The target is a Microbacterium protein annotated as "polyketide cyclase / dehydrase and lipid transport", and the sequence shown may be one domain of it. The binder is a 119-residue nanobody (VHH).

Target sequence: MPRQYVDVVEHIDAPAEAVFDRINELGRFNDWNPFPTMDPTTVTSNEGPTSGVGSVFLYEGRRLGKGRMEITGTERPSRLDVAMTFWTPKPSTSDVVFSITPAAAGGVDVHWIVSGEVNVRTWIMGKLFLDKMLANTFLTGLGTLKTLVESEIA

Starting nanobody: QLQLVESGGGLVQPGGSLRLSCEASGSTSGILSYAWYRQAPGKQRELVAWINFYGFEDYADSVKGRFTISRDNAKNTVYLQMNSLRPEDTAIYYCAAALPGVVGTPAHWGKGTPVTVSS

The predicted pose of the binder on its target:
Amino acid sequence: MPRQYVDVVEHIDAPAEAVFDRINELGRFNDWNPFPTMDPTTVTSNEGPTSGVGSVFLYEGRRLGKGRMEITGTERPSRLDVAMTFWTPKPSTSDVVFSITPAAAGGVDVHWIVSGEVNVRTWIMGKLFLDKMLANTFLTGLGTLKTLVESEIA
Amino acid sequence: QLQLVESGGGLVQPGGSLRLSCEASGSTSGILSYAWYRQAPGKQRELVAWINFYGFEDYADSVKGRFTISRDNAKNTVYLQMNSLRPEDTAIYYCAAALPGVVGTPAHWGKGTPVTVSS
Repeated sequence: MPRQYVDVVEHIDAPAEAVFDRINELGRFNDWNPFPTMDPTTVTSNEGPTSGVGSVFLYEGRRLGKGRMEITGTERPSRLDVAMTFWTPKPSTSDVVFSITPAAAGGVDVHWIVSGEVNVRTWIMGKLFLDKMLANTFLTGLGTLKTLVESEIA
Repeated sequence: QLQLVESGGGLVQPGGSLRLSCEASGSTSGILSYAWYRQAPGKQRELVAWINFYGFEDYADSVKGRFTISRDNAKNTVYLQMNSLRPEDTAIYYCAAALPGVVGTPAHWGKGTPVTVSS
């Protein structure tokens, strides 16, 4: 399996706590999750608490494949650890970290960091195209998160 | 703000072809996917085909091999080429667009373009 490392960053003009709390509510992940929007056959569900450690997000789409995300650790307001599991072409896992750090000019920088095996069943591509596509997709998600959080506190 | 306008529908004989167009205007820069849906009289609206920002596409089993979705980014237009049309393809065809934060049924729809396949 190819091993991936993706680290994308977005600046959000909001308190770290507001950004953290929005990411931590995995039950509302679809408000900014870019992946299911790219496959309209996707169904999603949640298990466990609506936020925090033990919160689970599940998805399955014809092209997106089947996967699971679970918050496994948090350090409010600066860090969330998420275990990500894919079932196609075979079960594999990735480590996901959201890192929220103060920016010098105000607001925060939010890093979405993914390392590990990547499920590529839905996408036909070489490694360089896959890396670029994943980075752009994660950036689109963070951009949506930025819009949501900034509008909610305005 | 975002508008979708379908065109290209009409009356066609079985075995014939039509090309539907959907032109997006207004706030188009955030669109992650386009889809064609159809609704026959007395039936639920069903997904026919979709294409996302990266050009990946898929089709309902009932149209696979006969219909082709494509897009022209320069014109903000998505197309549905429908070949080997059958009477059961008779429906109103809707273009839909999904922006970030939408899962499942898209939030933005055109008004539809009717397609009738009959002898």

The site combines two helical regions of the target, one around P34, T37 and M38 and the other running from M133 to T144, with loops that carry D39, P40, R62 and R63. At the start, the nanobody's CDR1 sits over target T37 and M38, CDR2 stretches from target M133 to the two arginines, and CDR3 reaches target N30, P36 and T144. Numbering is sequential along each chain and follows no antibody scheme.

All structures and binding effects here are computed predictions, and none is an experimental finding. Each candidate is compared with the parent sequence, meaning the best design so far. Mutations are always in the binder.

## Candidate 1: L32I+A98T

The L32I+A98T variant is predicted to lose much of its affinity for the target. In the parent sequence, CDR1's L32 rests against target T37, M38 and T140, while CDR3's A98 only grazes T37. The variant cannot be placed reliably. Both new side chains branch close to the backbone, which may fit poorly around target T37. Neither is kept.

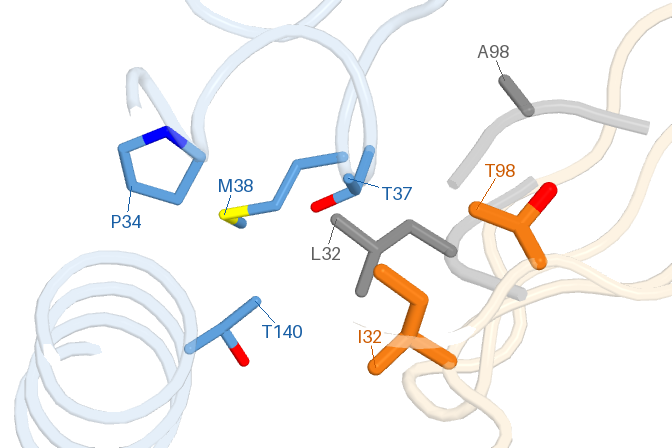
L32I+A98T beside target P34, T37, M38 and T140, with old side chains gray, new ones orange and target residues blue. Each close-up shows one of several predicted models, with close polar atoms joined by dashes; only those that persist from model to model count as bonds in the text.

## Candidate 2: A98L+L99R

Carrying A98L+L99R, the nanobody is predicted to be a stronger binder than the parent sequence. Where A98 hardly reached target T37, L98 lies against target P40. Position 99 only skims target T37 as either leucine or arginine. The new nonpolar contact is a plausible cause, though the mutations are not tested separately. This becomes the parent sequence.

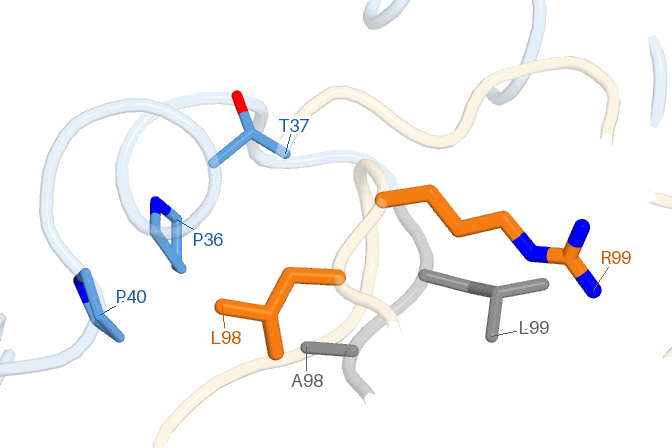
A98L+L99R with target P36, T37 and P40.

## Candidate 3: G101Q+V103K

Here's the takeaway for G101Q+V103K: predicted binding holds steady. In CDR3, position 101 stays in marginal contact, and K103 gives up the valine's contact with target N30. Meanwhile binder V102 settles against target T147 and L148, which may offset the loss. The parent sequence stays.

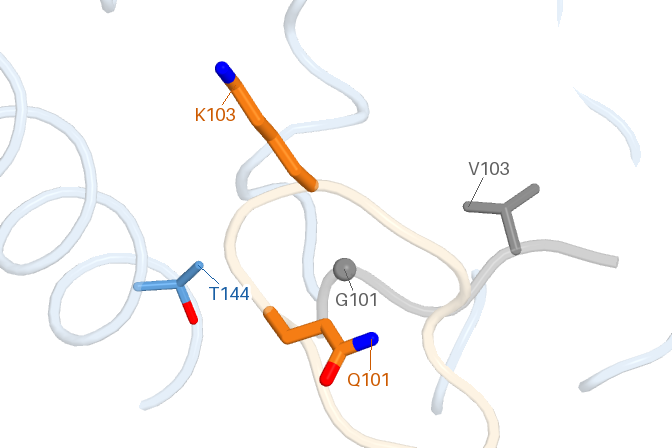
G101Q+V103K near target T144, with the old binder laid onto the new pose.

## Candidate 4: W50V+Y54V

The W50V+Y54V variant is expected to suffer a large loss of affinity. In the parent's CDR2, W50 covers target D39, P40 and R63, and Y54 hydrogen-bonds to target N136 and the M133 backbone. No dependable complex emerges for the variant. Valine probably lacks the reach and surface of these aromatic rings, and both mutations are dropped.

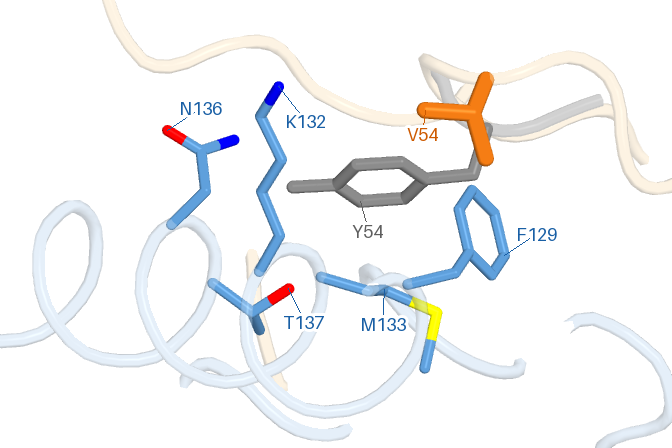
Y54V laid onto the earlier pose, near target M133, N136 and T137.

## Candidate 5: L98R+P100V

Carrying L98R+P100V, the nanobody is modelled as a far weaker binder than the parent sequence, which is retained. Binder L98 normally meets target P40, and P100 nestles among target P34, T37, T140, G141 and T144. The variant's placement is uncertain. Arginine may bring charge into a nonpolar contact, while losing proline may loosen CDR3.

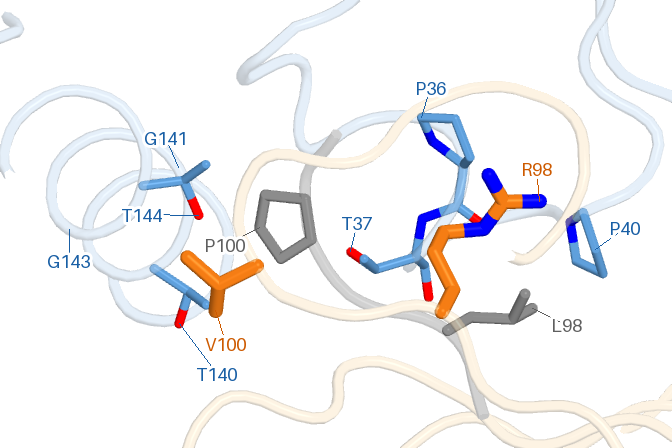
L98R+P100V laid onto the earlier pose, near target T37, P40, T140 and T144.

## Candidate 6: L32R+V103T

For L32R+V103T, the takeaway is that predicted binding deteriorates sharply. The parent's L32 contacts target T37 and T140, and its V103 contacts target N30. With no trustworthy structure for the variant, one possibility is that a long, charged arginine suits the leucine's place poorly. The pair is set aside.

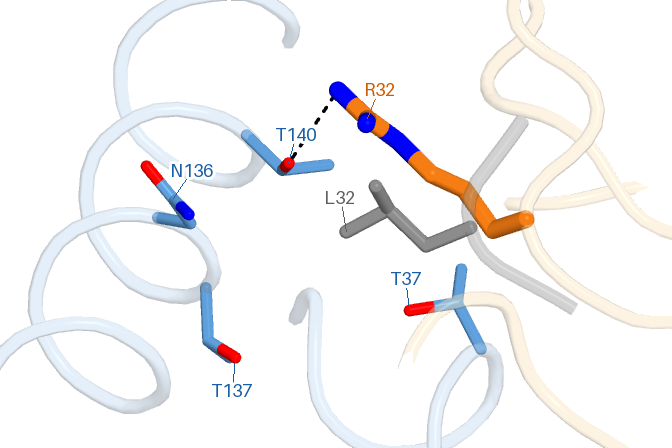
L32R with target T37, N136, T137 and T140.

## Candidate 7: P100L+G101L

The P100L+G101L variant is computed to lose a great deal of affinity and is not kept. It replaces the proline that bridges the target's two helical regions and a glycine that skirts target N30 to N33. Its binding mode is unresolved. Proline restricts the backbone and glycine permits unusual turns, so two leucines may reshape CDR3.

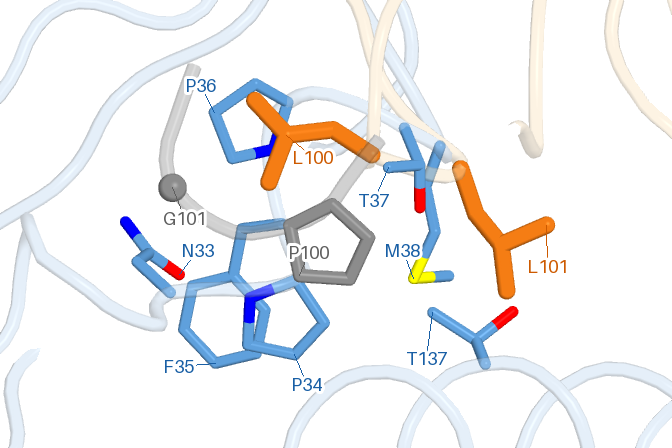
P100L+G101L laid onto the earlier pose, near target N33 to M38 and T137.

## Candidate 8: D58E+G101Y

With D58E+G101Y, the nanobody is expected to bind far more weakly than the parent sequence. CDR2's D58 forms a salt bridge with target R62 and leans on R63, but the variant finds no convincing fit. Glutamate keeps the charge, so its extra length, or the bulk of tyrosine at binder position 101, may be responsible. Neither goes forward.

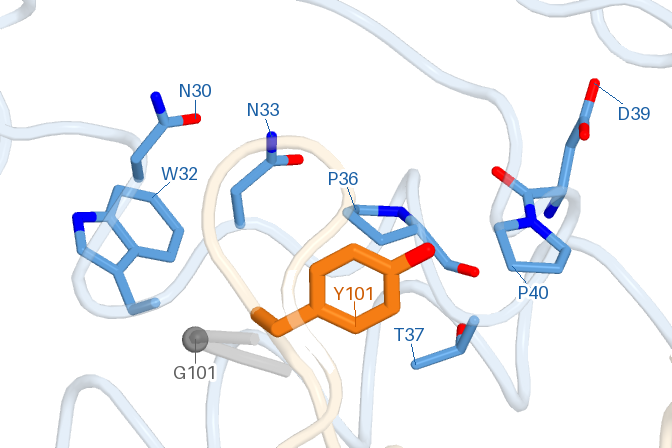
G101Y laid onto the earlier pose, near target N30, W32, N33 and P36.

## Candidate 9: Y54L+E57T

The takeaway for Y54L+E57T is a steep fall in predicted binding, so the parent sequence stands. Leucine cannot make the side-chain hydrogen bonds available to Y54 near target M133 and N136. Binder E57 bonds to target R63 through its backbone, which threonine could in principle preserve. That points toward position 54, although the variant's own contacts cannot be established.

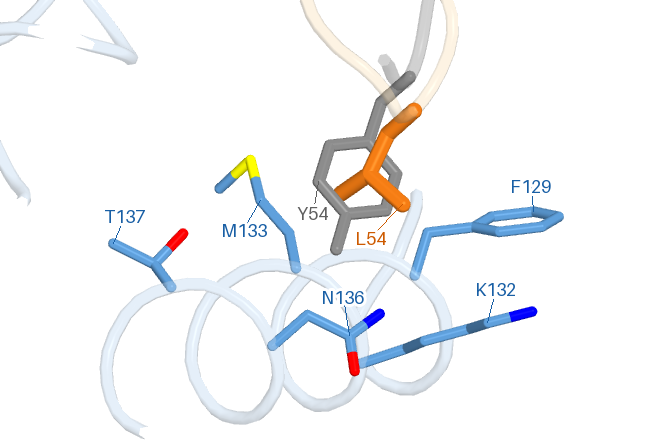
Y54L with target F129, K132, M133, N136 and T137.

## Candidate 10: V102R+V103G

The V102R+V103G variant is predicted to gain a great deal of affinity. Before, binder V102 brushed target P36 and V103 rested on target N30. Now R102 only grazes N30, and G103 lightly touches N30 and P36. These contacts do not explain the gain, though glycine might let CDR3 adopt a more comfortable shape. This becomes the parent sequence.

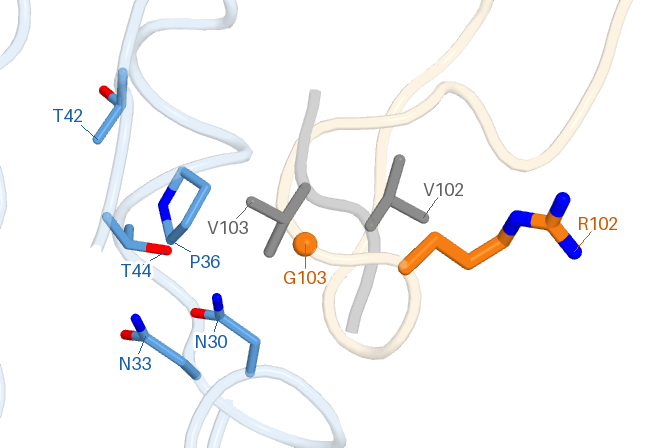
V102R+V103G with target N30, N33, P36, T42 and T44.

## Candidate 11: F53V+Y54W

Carrying F53V+Y54W, the nanobody is computed to be a stronger binder than the parent sequence. In CDR2, F53 had no stable contact, whereas V53 meets target M38. W54 keeps the tyrosine's contact with target M38 and M133 and its hydrogen bond to T137, and extends to F35 and L134. Broader hydrophobic coverage may outweigh the lost hydrogen bonds to target M133 and N136. Both mutations are carried forward.

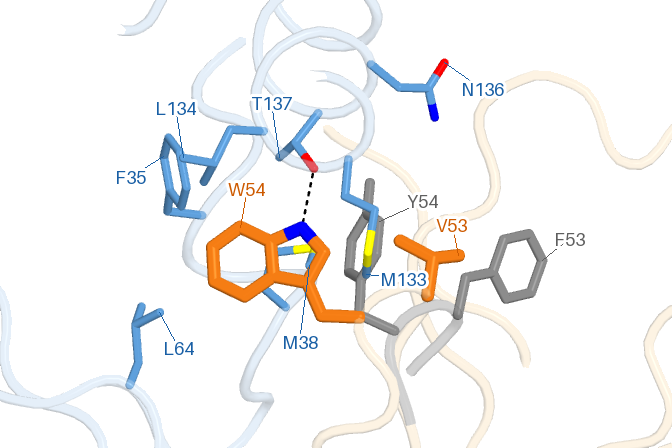
F53V+Y54W with target F35, M38, M133, L134 and T137.

## Candidate 12: S33A+N52E

Here's the takeaway for S33A+N52E: modelled binding deteriorates severely. Binder S33 and N52 hydrogen-bond to the target backbone at T37 and M38, respectively. The variant has no well-defined position on the target. Alanine lacks the hydroxyl and glutamate lacks the amide donor, so both bonds may be lost. The parent sequence is unchanged.

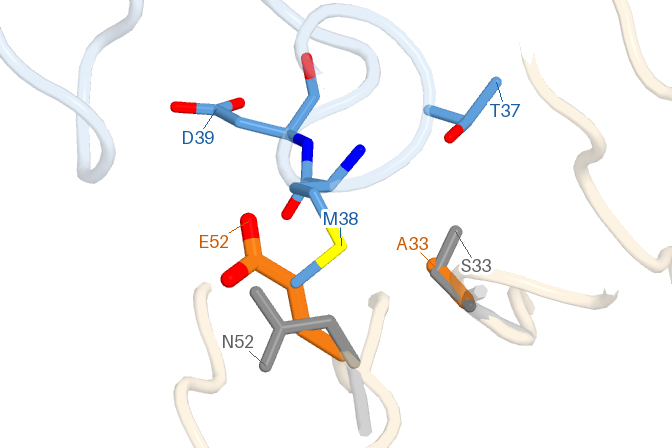
S33A+N52E laid onto the earlier pose, near target T37, M38 and D39.

## Candidate 13: L32Y+F56E

The L32Y+F56E variant is predicted to lose most of its affinity and is discarded. The parent's L32 fits among target P34, T37, M38 and T140, and CDR2's F56 lies along target R63. No reliable arrangement is found for the variant. Tyrosine may crowd the leucine's site, and glutamate gives up an aromatic surface despite complementing the arginine's charge.

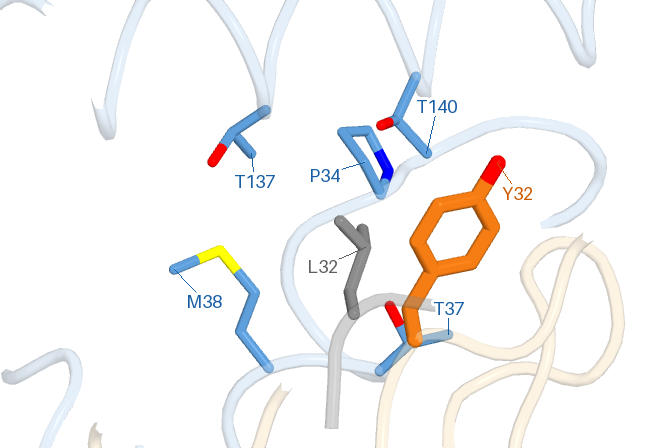
L32Y with target P34, T37, M38, T137 and T140.

## Candidate 14: L32Q+F56W

With L32Q+F56W, the nanobody is expected to bind about as well as the parent sequence, which stays. Q32 retains contact with target T37 and T140 but loses P34 and M38. W56 spreads from target R63 onto M38, L64 and M133. Gains and losses may cancel, and a flexible, neutral glutamine appears tolerable at position 32 in this pairing.

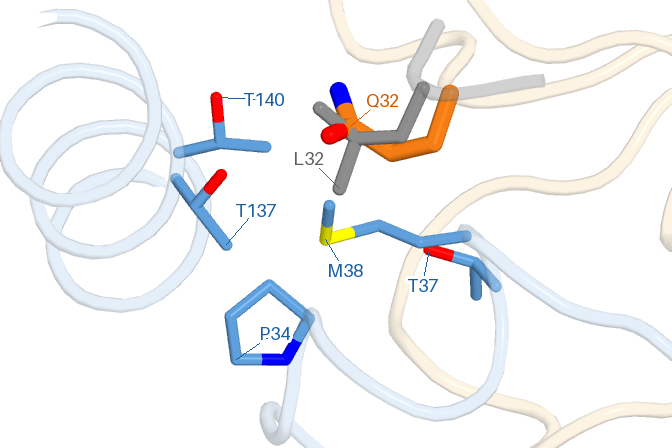
L32Q with target P34, T37, M38, T137 and T140.

## Candidate 15: G101T+G104N

For G101T+G104N, the takeaway is that computed binding falls sharply. The two CDR3 glycines touch the target only lightly, G104 at target P36 and P40. Neither replacement makes a lasting contact, and binder P100 loses its contact with target T144. The added side chains may disturb the loop's shape, and they are not kept.

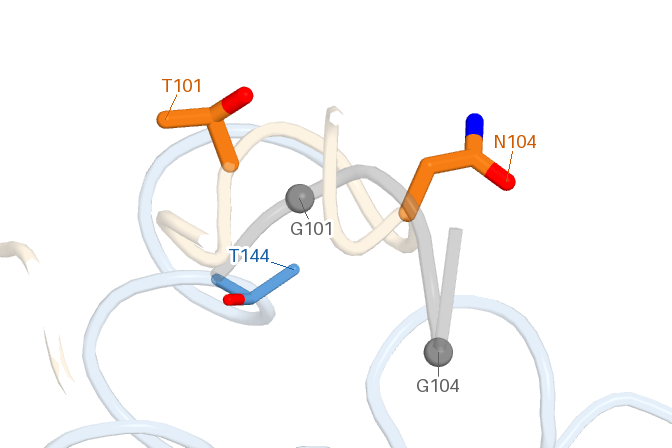
G101T+G104N near target T144, with the old binder laid onto the new pose.

## Candidate 16: G101E+G104H

The G101E+G104H variant is expected to lose much of its affinity. The same lightly touching glycines are replaced, and the resulting complex is too uncertain to interpret. Glutamate might be repelled by target D31, and histidine might lack room beside target P36 and P40. The parent sequence remains.

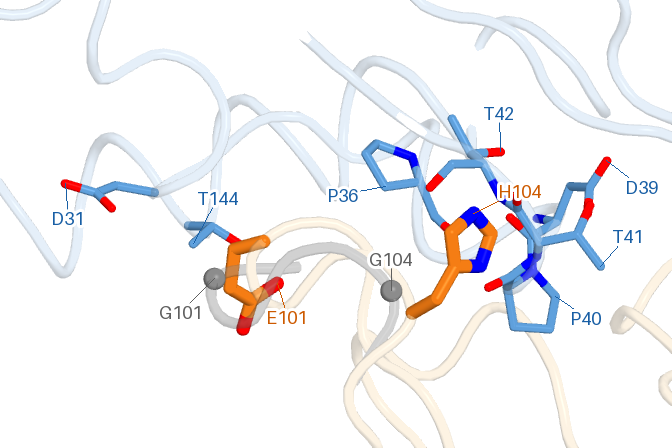
G101E+G104H laid onto the earlier pose, near target D31, P36, P40 and T144.

## Candidate 17: W54I+G101S

Carrying W54I+G101S, the nanobody is predicted to be a weaker binder than the parent sequence. I54 still meets target M38 and M133 but loses F35, L134 and T137, including the hydrogen bond. S101 stays peripheral, like the glycine. The smaller footprint at position 54 is a likely contributor, and neither mutation is adopted.

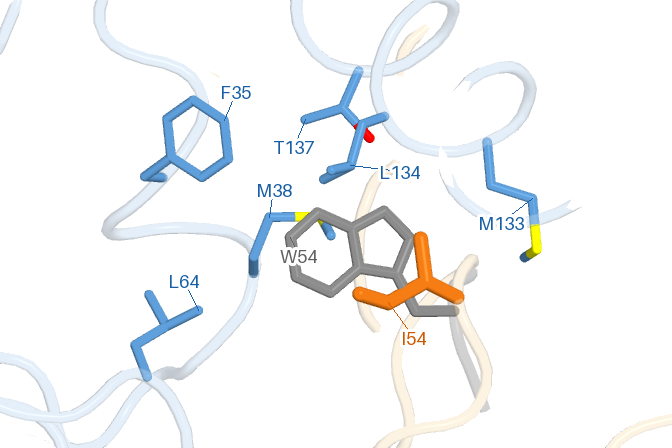
W54I with target F35, M38, M133, L134 and T137.

## Candidate 18: D58R+G104I

The takeaway for D58R+G104I is a large drop in predicted binding. Binder D58 pairs with target R62, so arginine would replace attraction with repulsion. Isoleucine may also crowd the spot where G104 skims target P36 and P40. Both explanations are inferences, since the variant cannot be positioned with confidence. The parent sequence is kept.

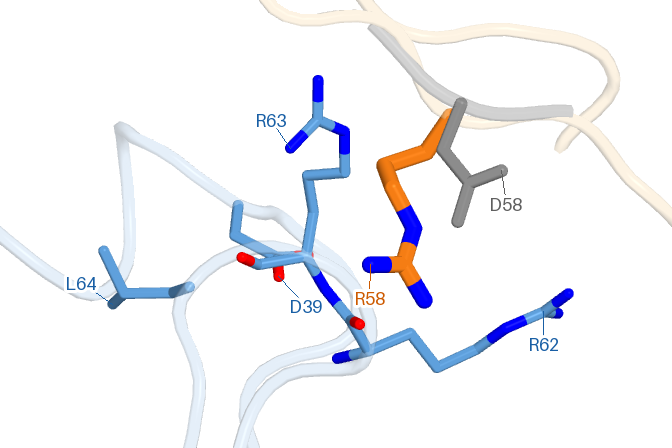
D58R laid onto the earlier pose, near target D39, R62, R63 and L64.

## The final design

Candidate 11 is the best overall. It carries F53V+Y54W+A98L+L99R+V102R+V103G and is predicted to bind far better than the starting nanobody.

Final sequence: QLQLVESGGGLVQPGGSLRLSCEASGSTSGILSYAWYRQAPGKQRELVAWINVWGFEDYADSVKGRFTISRDNAKNTVYLQMNSLRPEDTAIYYCAALRPGRGGTPAHWGKGTPVTVSS

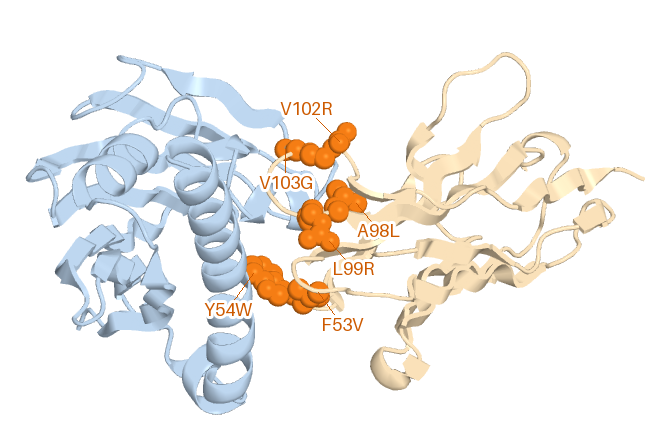
The whole final complex, with the target pale blue, the binder pale orange and side chains that differ from the start as orange spheres.

## What this target wants

The predictions favor hydrophobic coverage around target M38 and P40. On the binder, that means tryptophan at 54 reaching target F35, M133 and L134, valine at 53, aromatic residues at 50 and 56, and leucine at 98. Binder L32 and P100 span the two helical regions. The favored polar anchors are binder S33 and N52, which bond to the target backbone, and D58 opposite target R62. The framework's D61 also pairs with that arginine, though its K64 puts a like charge nearby.

In CDR3, the predictions prefer arginine at 102 together with glycine at 103, and glycines at 101 and 104, even though these make little contact. Glutamine at 101 is tolerated in one pairing.

Because the mutations come in pairs, warnings about single positions are tentative. The predictions argue against aliphatic side chains at 54, against isoleucine, arginine or tyrosine at 32, against positive charge at 58 or 98, and against replacing W50, P100, G104 or the polar anchors.